# Redesigning an antibody against a Duganella DUF5329 protein

The target is a DUF5329 domain-containing protein from Duganella, possibly just one domain of it: MRTTNILALSLALAFSTLATTASPALSAELPASSRAEIDTLLNRLGASGCQFSRNGSWYSSADARAHLTKKLNYLLEKKKLDGTEEFIKLGASSSSMSGKPYQVRCGDAQPMASQVWLTNELQAIRTKAAPAK

The starting antibody Fv, numbered sequentially along each chain: VH: DVQLQESGPSLVKPSQTLSLTCSVTGDSITSGGWSWIRKFPGNRLEYMGYVNKEGNTFYNPSLKSRISITRDTSKNQYYLDLNSVTTEDTATYYCANGDGDYWGQGTLVTVSA VL: DIVLTQSPATLSVTPGNSVSLSCRASQSVIKGLHWYQQKSHESPRLLIKAASTRESGIPSRFSGSGSGTDFTLSINSVETEDFGMYFCQQIYNTHRTFGGGTKLEIK

Computed backbone of the complex, before any changes:
């Protein structure tokens, strides 16, 4: 009995419910508080006077801010951000071209990974924004 | 073998510009960065600023409107200018390399009428 | 500004005893902290860089520890030449602030 066509239609309906639950969760909007954190983070980066490396070259803090602002705008346009930590991970941690991690050097200090530096700056932002008790 | 030596006036009048020279021997000033630090009466150290090997400067924000750090690579010297001094600028001034492992001996500058 | 708070302000010790000096940062500096010694009429001397790396020529009785906001300089079996001022400096950002210092003096 080759009436398997009816069973295939039933399976298609079951997959439609799975697709609807996955899609809304994956396209979360960027919260206003996260946007404010990212803006503050980029302002602190631009004012730091540190140097930032990508693809084997070192750039001023102003150039790094401009570059990360372009990455932010791209990620916002594509709706790929759900928070500040995701911006640091996706936009600021490594080169999409070379795969090399971005680095930060402040004066003659030993370089560190940009993800470490930005996460530390984010912690400072959140500590100052917390209500005093 | 790297040596730093501060030179300049020991007495400066209020509202004048304090100008100091750091002479570096044993290394080229283009090979690294160089700082000015001062020690106030009462043993408080203040970082004043830094010039890196590319010639870019970074200043203490509290001094930013009054400070200038420059260098002359042909003389292997770098300089501090501090404008509009007051008696609160009385301190021992040090030059040091960027890593902080070489310091000059320090020079006392008194700001007094 | 990243404020560095050193404690105690003065520490009296009998030679041969061990001490710990504290430096606390107003925000995390990760491991971006130096320790200096300054004796009377001398320039500062770098002891420890990057929280825990002893400089060449510094006696092994000096050690540094900590990360983030809390840092310690330890001196095991203090010797008479160790008396003087001790300063921490953060090198996490370009402003490179100093702590207020701890005076180590003979008890």
């Amino acid at each position: 009995m080759r009436t398997t066509n009816i069973l295939a239609l039933s399976l298609a309906l079951a997959f439609s419910t799975l697709a609807t639950t996955a899609s809304p969760a994956l396209s979360a909007e960027l919260p206003a508080s996260s946007r404010a954190e990212i803006d503050t983070l980029l302002n602190r980066l631009g004012a730091s006077g540190c140097q930032f490396s990508r693809n084997g070259s070192w750039y001023s803090s102003a150039d790094a801010r401009a570059h990360l602002t372009k990455k932010l705008n791209y990620l916002l346009e594509k709706k790929k951000l759900d928070g500040t930590e995701e911006f640091i991970k996706l936009g600021a941690s490594s080169s999409s071209m070379s795969g090399k991690p971005y680095q930060v050097r402040c004066g003659d200090a030993q370089p560190m990974a940009s993800q470490v530096w930005l996460t530390n700056e984010l912690q400072a932002i959140r500590t100052k924004a917390a209500p005093a008790k | 073998d790297v040596q730093l030596q501060e030179s300049g006036p020991s007495l400066v009048k209020p509202s004048q510009t304090l100008s100091l020279t750091c002479s570096v021997t044993g290394d080229s000033i283009t090979s690294g960065g160089w700082s000015w630090i001062r020690k106030f009466p009462g043993n408080r150290l203040e970082y004043m600023g830094y010039v890196n090997k590319e010639g870019n400067t970074f200043y203490n924000p509290s001094l930013k409107s009054r400070i200038s750090i420059t260098r002359d690579t042909s003389k292997n010297q770098y300089y501090l200018d501090l404008n509009s001094v007051t008696t609160e600028d009385t301190a021992t001034y040090y030059c040091a390399n960027g890593d902080g492992d070489y310091w000059g001996q320090g020079t006392l500058v008194t700001v007094s009428a | 500004d990243i404020v560095l708070t050193q404690s105690p302000a003065t520490l009296s010790v009998t030679p041969g005893n061990s001490v710990s000096l504290s430096c606390r940062a107003s925000q995390s500096v990760i491991k971006g902290l130096h320790w200096y010694q300054q004796k009377s009429h001398e320039s500062p001397r770098l002891l420890i860089k990057a929280a825990s790396t002893r400089e060449s020529g510094i006696p092994s009785r000096f050690s540094g520890s900590g990360s983030g906001t809390d840092f310690t300089l330890s001196i095991n079996s203090v010797e008479t030449e160790d008396f003087g001022m001790y300063f921490c400096q953060q090198i996490y950002n370009t402003h490179r602030t100093f702590g207020g210092g701890t005076k180590l003096e003979i008890k």

Every structure and outcome here is a computed prediction, and nothing has been measured.

## Design 1: heavy Gly98Tyr

Going by the prediction, heavy Gly98Tyr greatly weakens binding. In the reference, for now the starting antibody, this CDR-H3 glycine just brushes the target's Asp108. With tyrosine, the complex cannot be placed reliably. There may be no room for a large ring here, or the loop may need glycine's flexibility.

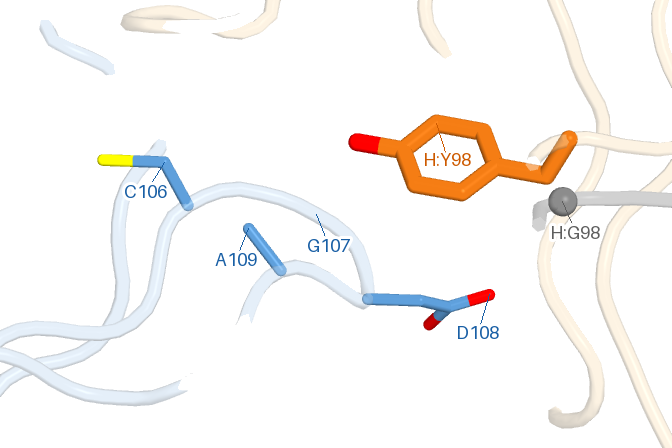
Heavy Gly98Tyr beside target Cys106 to Ala109, with the old residue in gray, the new side chain in orange and the target in blue. Here and below, any dashes link polar atoms that lie close in one sampled model; the discussion ignores those that don't recur across predictions.

## Design 2: heavy Tyr50Asp and light Val29Gln

With heavy Tyr50Asp and light Val29Gln, predicted binding deteriorates sharply. Heavy Tyr50, in CDR-H2, rests against target Gly107 and Asp108 and hydrogen-bonds to the latter, while light Val29, in CDR-L1, grazes target Asn120. The variant has no dependable binding mode. Trading the ring for a negative charge near Asp108 is a plausible cause, but either substitution could be responsible.

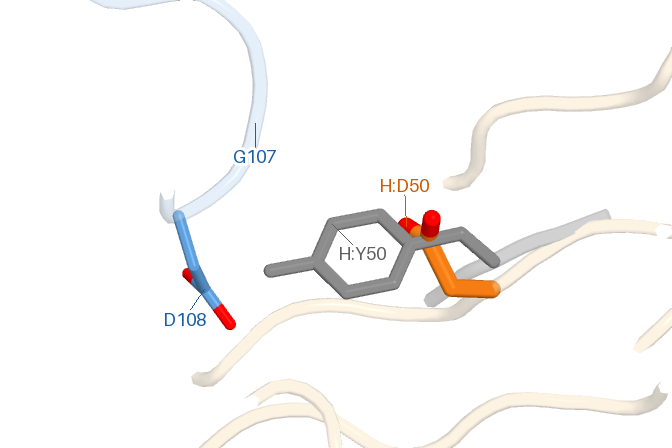
Heavy Tyr50Asp, overlaid on the reference pose, near target Gly107 and Asp108.

## Design 3: light Ile30Met

Light Ile30Met is predicted to be strongly unfavorable for binding. This CDR-L1 isoleucine nestles against target Met112 and Asn120, and with methionine the docking becomes uncertain. Both side chains are hydrophobic, which suggests that isoleucine's compact, branched shape matters.

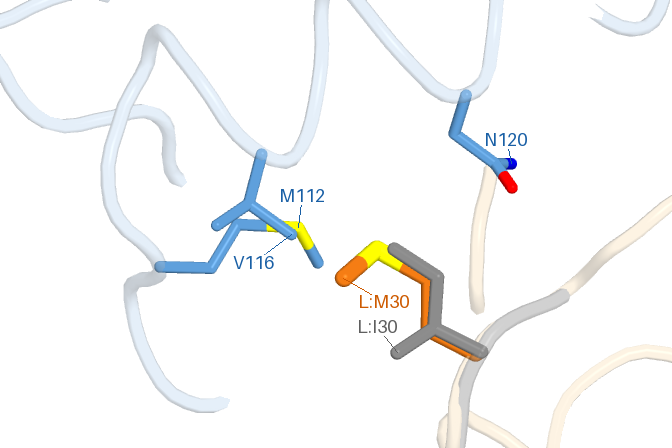
Light Ile30Met, overlaid on the reference pose, near target Met112, Val116 and Asn120.

## Design 4: heavy Phe58Gln

Should heavy Phe58Gln be adopted, the target is expected to be held more weakly. Phe58, in CDR-H2, makes only glancing contact with target Gly49, yet glutamine leaves the pose unresolved. Glycine exposes its backbone, which a flat ring may cover better than a flexible polar side chain can.

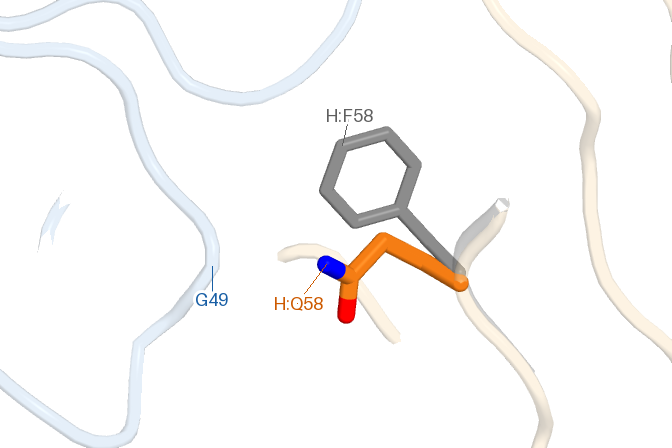
Heavy Phe58Gln, overlaid on the reference pose, near target Gly49.

## Design 5: heavy Tyr50Arg and light Val29Ile

The variant with heavy Tyr50Arg and light Val29Ile shows much poorer predicted binding. Arginine could in principle pair with target Asp108, and isoleucine is only a little larger than the valine beside target Asn120, but no convincing complex emerges. Both charged replacements for Tyr50 give up its ring against target Gly107, which may be the common problem. Each comes with a Val29 substitution, however, so the cause stays open.

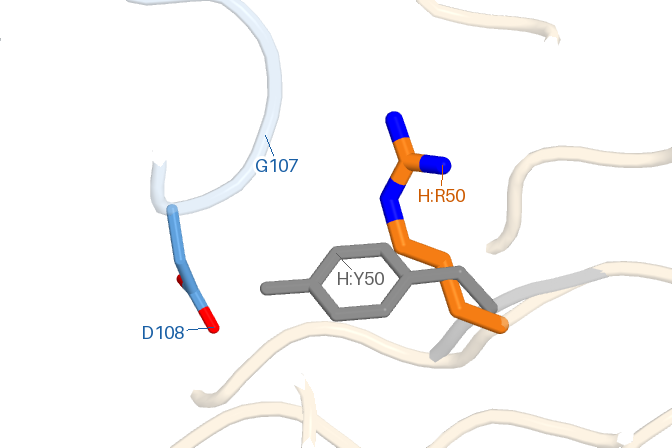
Heavy Tyr50Arg, overlaid on the reference pose, near target Gly107 and Asp108.

## Design 6: light Arg96Ile

The prediction is that light Arg96Ile weakens binding severely. This CDR-L3 arginine lightly touches the target loop from Cys106 to Ala109, and isoleucine yields no trustworthy pose. A long, positive side chain probably suits exposed backbone carbonyls and the acidic Asp108 better than a short hydrocarbon does.

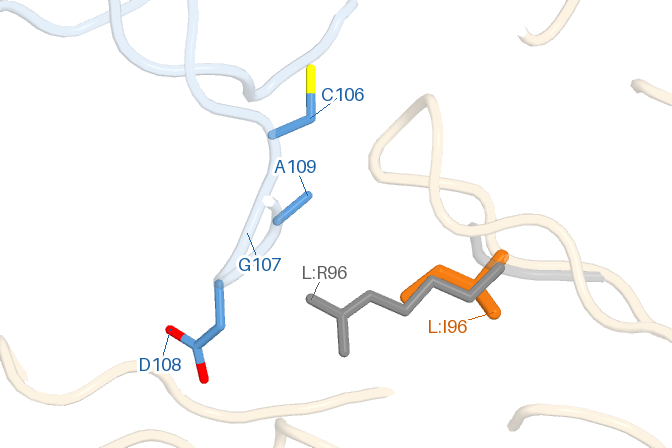
Light Arg96Ile, overlaid on the reference pose, near target Cys106 to Ala109.

## Design 7: heavy Phe58Thr

After heavy Phe58Thr, modelled binding deteriorates steeply. The phenylalanine's faint contact with target Gly49 gives way to an ill-defined complex. Like glutamine, threonine lacks a broad aromatic face, and its shorter reach may explain the larger loss.

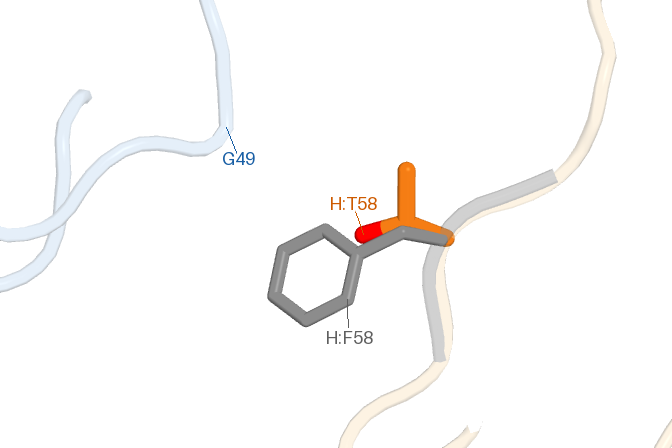
Heavy Phe58Thr, overlaid on the reference pose, near target Gly49.

## Design 8: light Tyr92Phe

Light Tyr92Phe is computed to be highly unfavorable for binding. Tyr92, in CDR-L3, lies against target Met112, Trp117 and Glu121 and hydrogen-bonds to Trp117, Asn120 and Glu121. Phenylalanine keeps the ring but drops the hydroxyl, and the antibody no longer finds a clear position. This particular reference seems to depend on the hydroxyl's polar contacts. The starting antibody remains the reference.

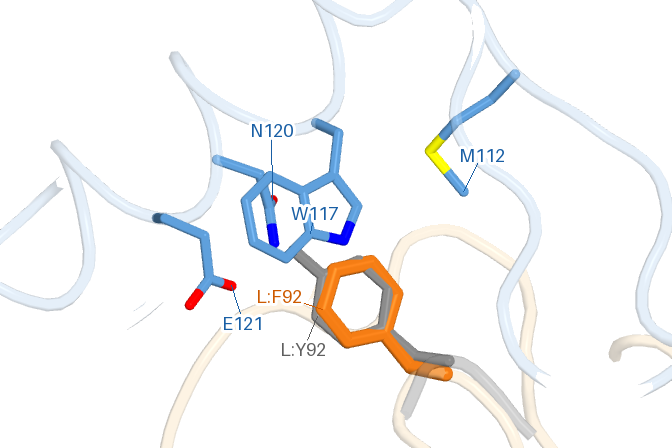
Light Tyr92Phe near target Met112, Trp117, Asn120 and Glu121.

## Design 9: heavy Asp99Ser and Asp101Ser

With heavy Asp99Ser and Asp101Ser adopted, the target is predicted to be held more tightly. Neither CDR-H3 position touches the target consistently, before or after, so contacts do not explain the gain. Removing negative charge may ease repulsion from target Asp108, or the loop may settle differently. Neither serine can be credited alone, and both carry forward into the new reference.

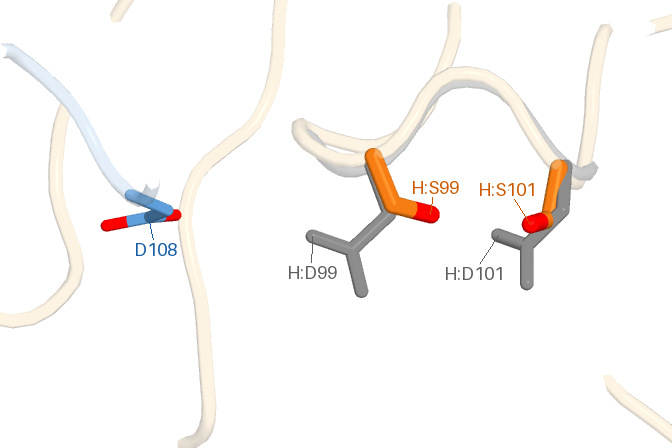
Heavy Asp99Ser and Asp101Ser, shown with target Asp108.

## Design 10: heavy Phe58Thr

Made on the new reference, the heavy Phe58Thr variant shows far poorer predicted binding. Phe58 now sits firmly against target Gly49, and threonine again leaves the docking unsettled. A similar loss in both backgrounds strengthens the case for a ring here.

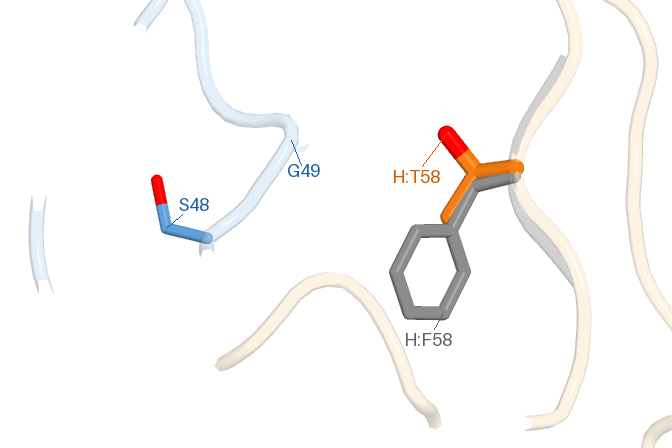
Heavy Phe58Thr, overlaid on the reference pose, near target Ser48 and Gly49.

## Design 11: light Ile30Phe

By the prediction, light Ile30Phe weakens binding substantially. Isoleucine fits against target Met112 and Asn120, whereas phenylalanine produces no reliable arrangement. Taken with the methionine result, this suggests a site that selects for shape and accepts neither a longer chain nor a wider ring.

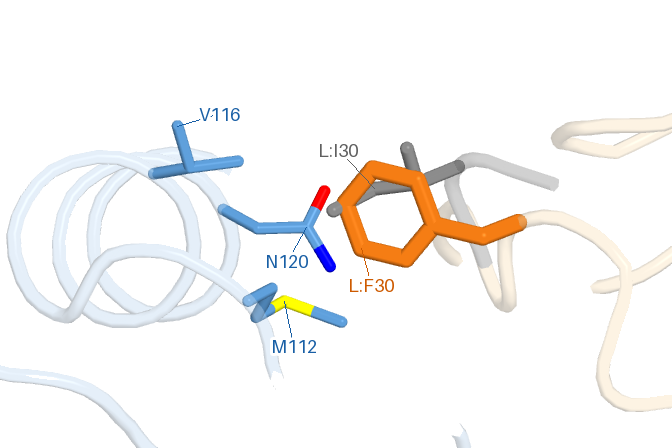
Light Ile30Phe near target Met112, Val116 and Asn120.

## Design 12: heavy Gly98Tyr

When heavy Gly98Tyr is made alongside the new serines, predicted binding deteriorates badly. Glycine still skims target Asp108, and tyrosine still leaves the pose in doubt. Changing the nearby aspartates apparently does nothing to accommodate a bulky residue here.

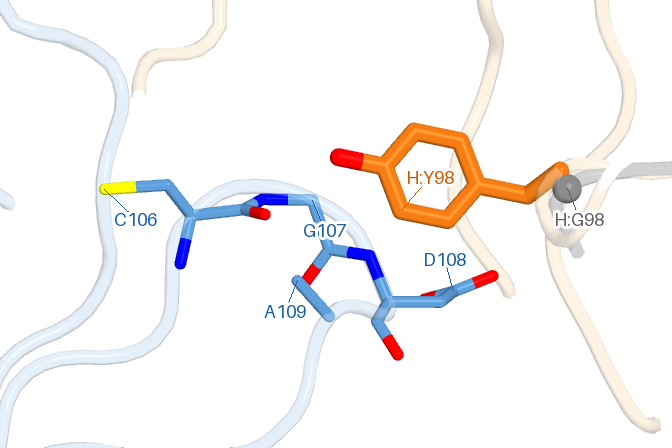
Heavy Gly98Tyr, overlaid on the reference pose, near target Cys106 to Ala109.

## Design 13: light Val29Ser

Light Val29Ser is expected to be very unfavorable for binding. Valine's marginal contact with target Asn120 hardly explains why serine leaves no well-defined complex. This position commonly points inward and anchors CDR-L1, so a valine-shaped side chain may hold light Ser28 and Ile30 in place. The Val29 substitutions in designs 2 and 5 could therefore have contributed to those losses.

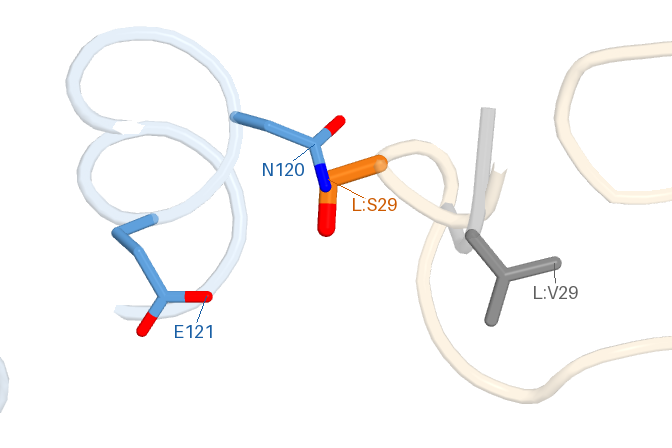
Light Val29Ser, overlaid on the reference pose, near target Asn120 and Glu121.

## Design 14: light Ser28Gln and Val29Asp

Should light Ser28Gln and Val29Asp be adopted, the predicted hold on the target becomes much weaker. Ser28 hydrogen-bonds to target Asn120 through both backbone and side chain, with Val29 at the fringe of the same residue. The variant cannot be docked with any certainty. Glutamine may be too long to reproduce serine's bond, and aspartate may disrupt the loop's anchor, but their effects cannot be separated.

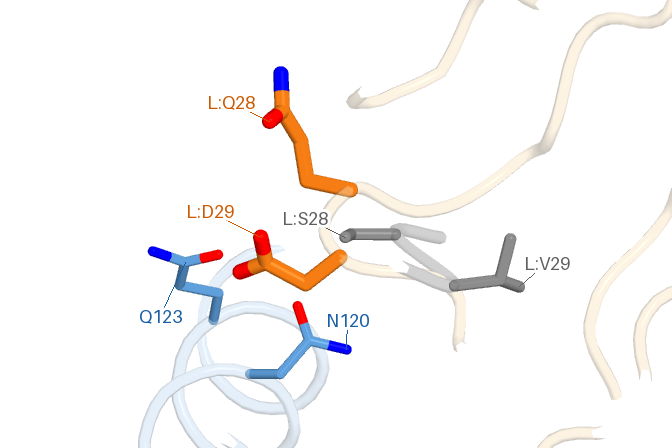
Light Ser28Gln and Val29Asp, overlaid on the reference pose, near target Asn120 and Gln123.

## Design 15: light Gly32Asn

The light Gly32Asn variant shows better predicted binding. This CDR-L1 glycine has no lasting contact with the target, while asparagine just reaches target Ala109 and Met112. The modest side chain may fill a gap or steady the loop, though such light contact is only a partial explanation. Asn32 joins the heavy-chain serines in the reference.

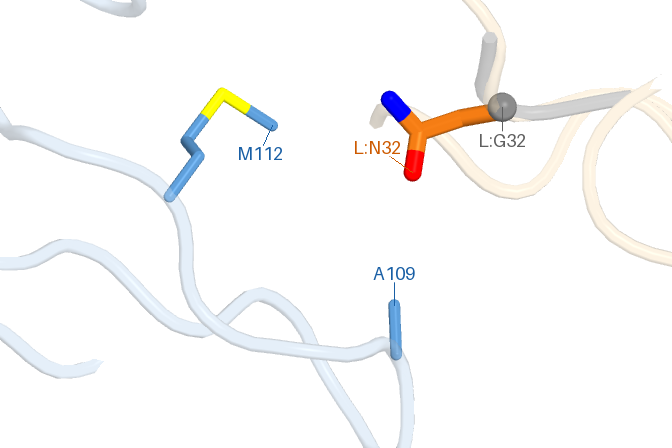
Light Gly32Asn near target Ala109 and Met112.

## Design 16: light Thr94Met

The prediction is that light Thr94Met greatly strengthens binding. In the reference, this CDR-L3 threonine hydrogen-bonds to the backbone of target Ser48. Methionine holds Ser48 through a backbone-to-backbone bond and lays its side chain against target Gly49, Cys50, Cys106 and Gly107. Its long, flexible, nonpolar chain seems well suited to this patch of glycines and cysteines, where it bridges two target loops.

Contacts shift elsewhere too. Light Gln27 gains hydrogen bonds to target Arg44 and Glu121, and light Tyr92 gains one to the backbone of target Trp117. Meanwhile, Tyr92 stops leaning on target Met112, and the heavy Gly33 backbone loses its bond to target Asp108. The benefit may thus come partly from the antibody reseating itself. This design becomes the reference.

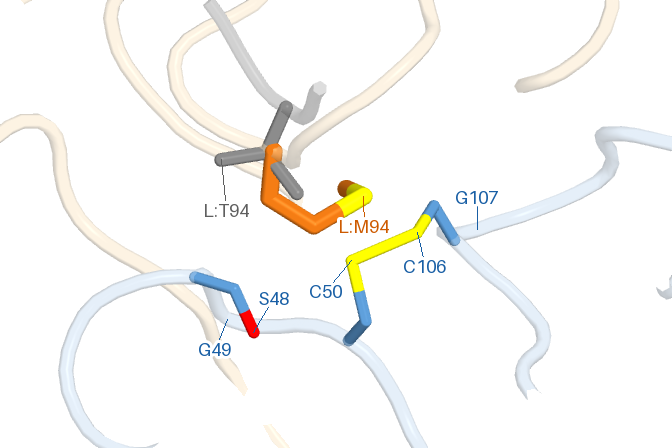
Light Thr94Met near target Ser48, Gly49, Cys50, Cys106 and Gly107.

## Design 17: light Tyr92Phe

After light Tyr92Phe on this reference, predicted binding remains comparable. Phenylalanine gives up the hydrogen bonds to target Asn120 and Glu121, but stays against both, keeps its contact and backbone bond with Trp117, and also meets Met112.

The same substitution is very costly in design 8. The substitutions adopted since then probably secure the complex enough to make the hydroxyl dispensable, so a residue's value depends on the rest of the interface. With no clear gain, the reference keeps Tyr92.

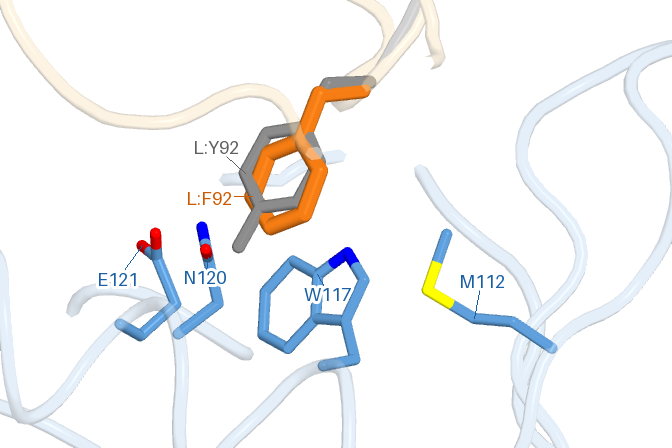
Light Tyr92Phe near target Met112, Trp117, Asn120 and Glu121.

## What this target wants from a binder

The best overall is design 16, carrying heavy Asp99Ser and Asp101Ser with light Gly32Asn and Thr94Met. Its interface is modelled with confidence, and its predicted binding is far better than the starting antibody's.

Its sequence: VH: DVQLQESGPSLVKPSQTLSLTCSVTGDSITSGGWSWIRKFPGNRLEYMGYVNKEGNTFYNPSLKSRISITRDTSKNQYYLDLNSVTTEDTATYYCANGSGSYWGQGTLVTVSA VL: DIVLTQSPATLSVTPGNSVSLSCRASQSVIKNLHWYQQKSHESPRLLIKAASTRESGIPSRFSGSGSGTDFTLSINSVETEDFGMYFCQQIYNMHRTFGGGTKLEIK

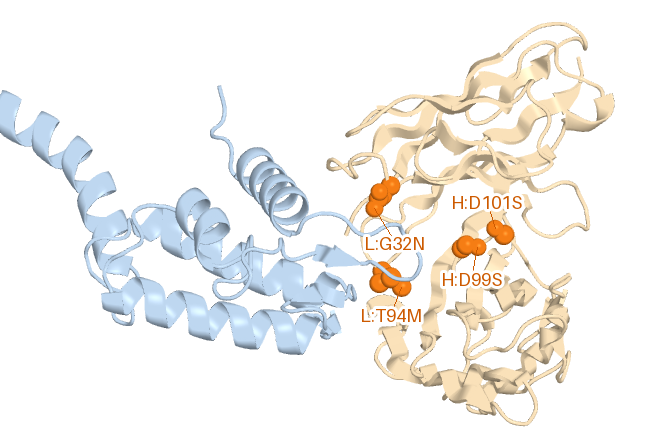
The final complex, with the target in pale blue, the antibody in pale orange and side chains that differ from the start as orange spheres.

The predictions favor an interface carried largely by the light chain. In CDR-L3, they favor a long nonpolar side chain, Met94, over target Gly49, Cys50, Cys106 and Gly107. Around it, light Asn93 rests on target Ser48, while light His95 and Arg96 hydrogen-bond to the backbones of target Ala47 and Cys106.

Along the target helix bearing Trp117, Asn120 and Glu121, they favor an aromatic ring at light position 92, with tyrosine the safer choice across backgrounds. In CDR-L1, polar Gln27 and Ser28 supply hydrogen bonds, branched Val29 and Ile30 appear to supply shape, and asparagine is preferred to glycine at position 32.

On the heavy chain, the predictions favor aromatic Phe58 against target Gly49, glycine at position 98, and serines in place of the aspartate pair at 99 and 101. Tyr50, against target Gly107 and Asp108, is worth keeping, although it is never substituted alone.

They argue against bulk at heavy position 98, losing the ring at heavy 58, reshaping light 29 or 30, and trading the positive charge of light Arg96 for a short hydrophobic side chain.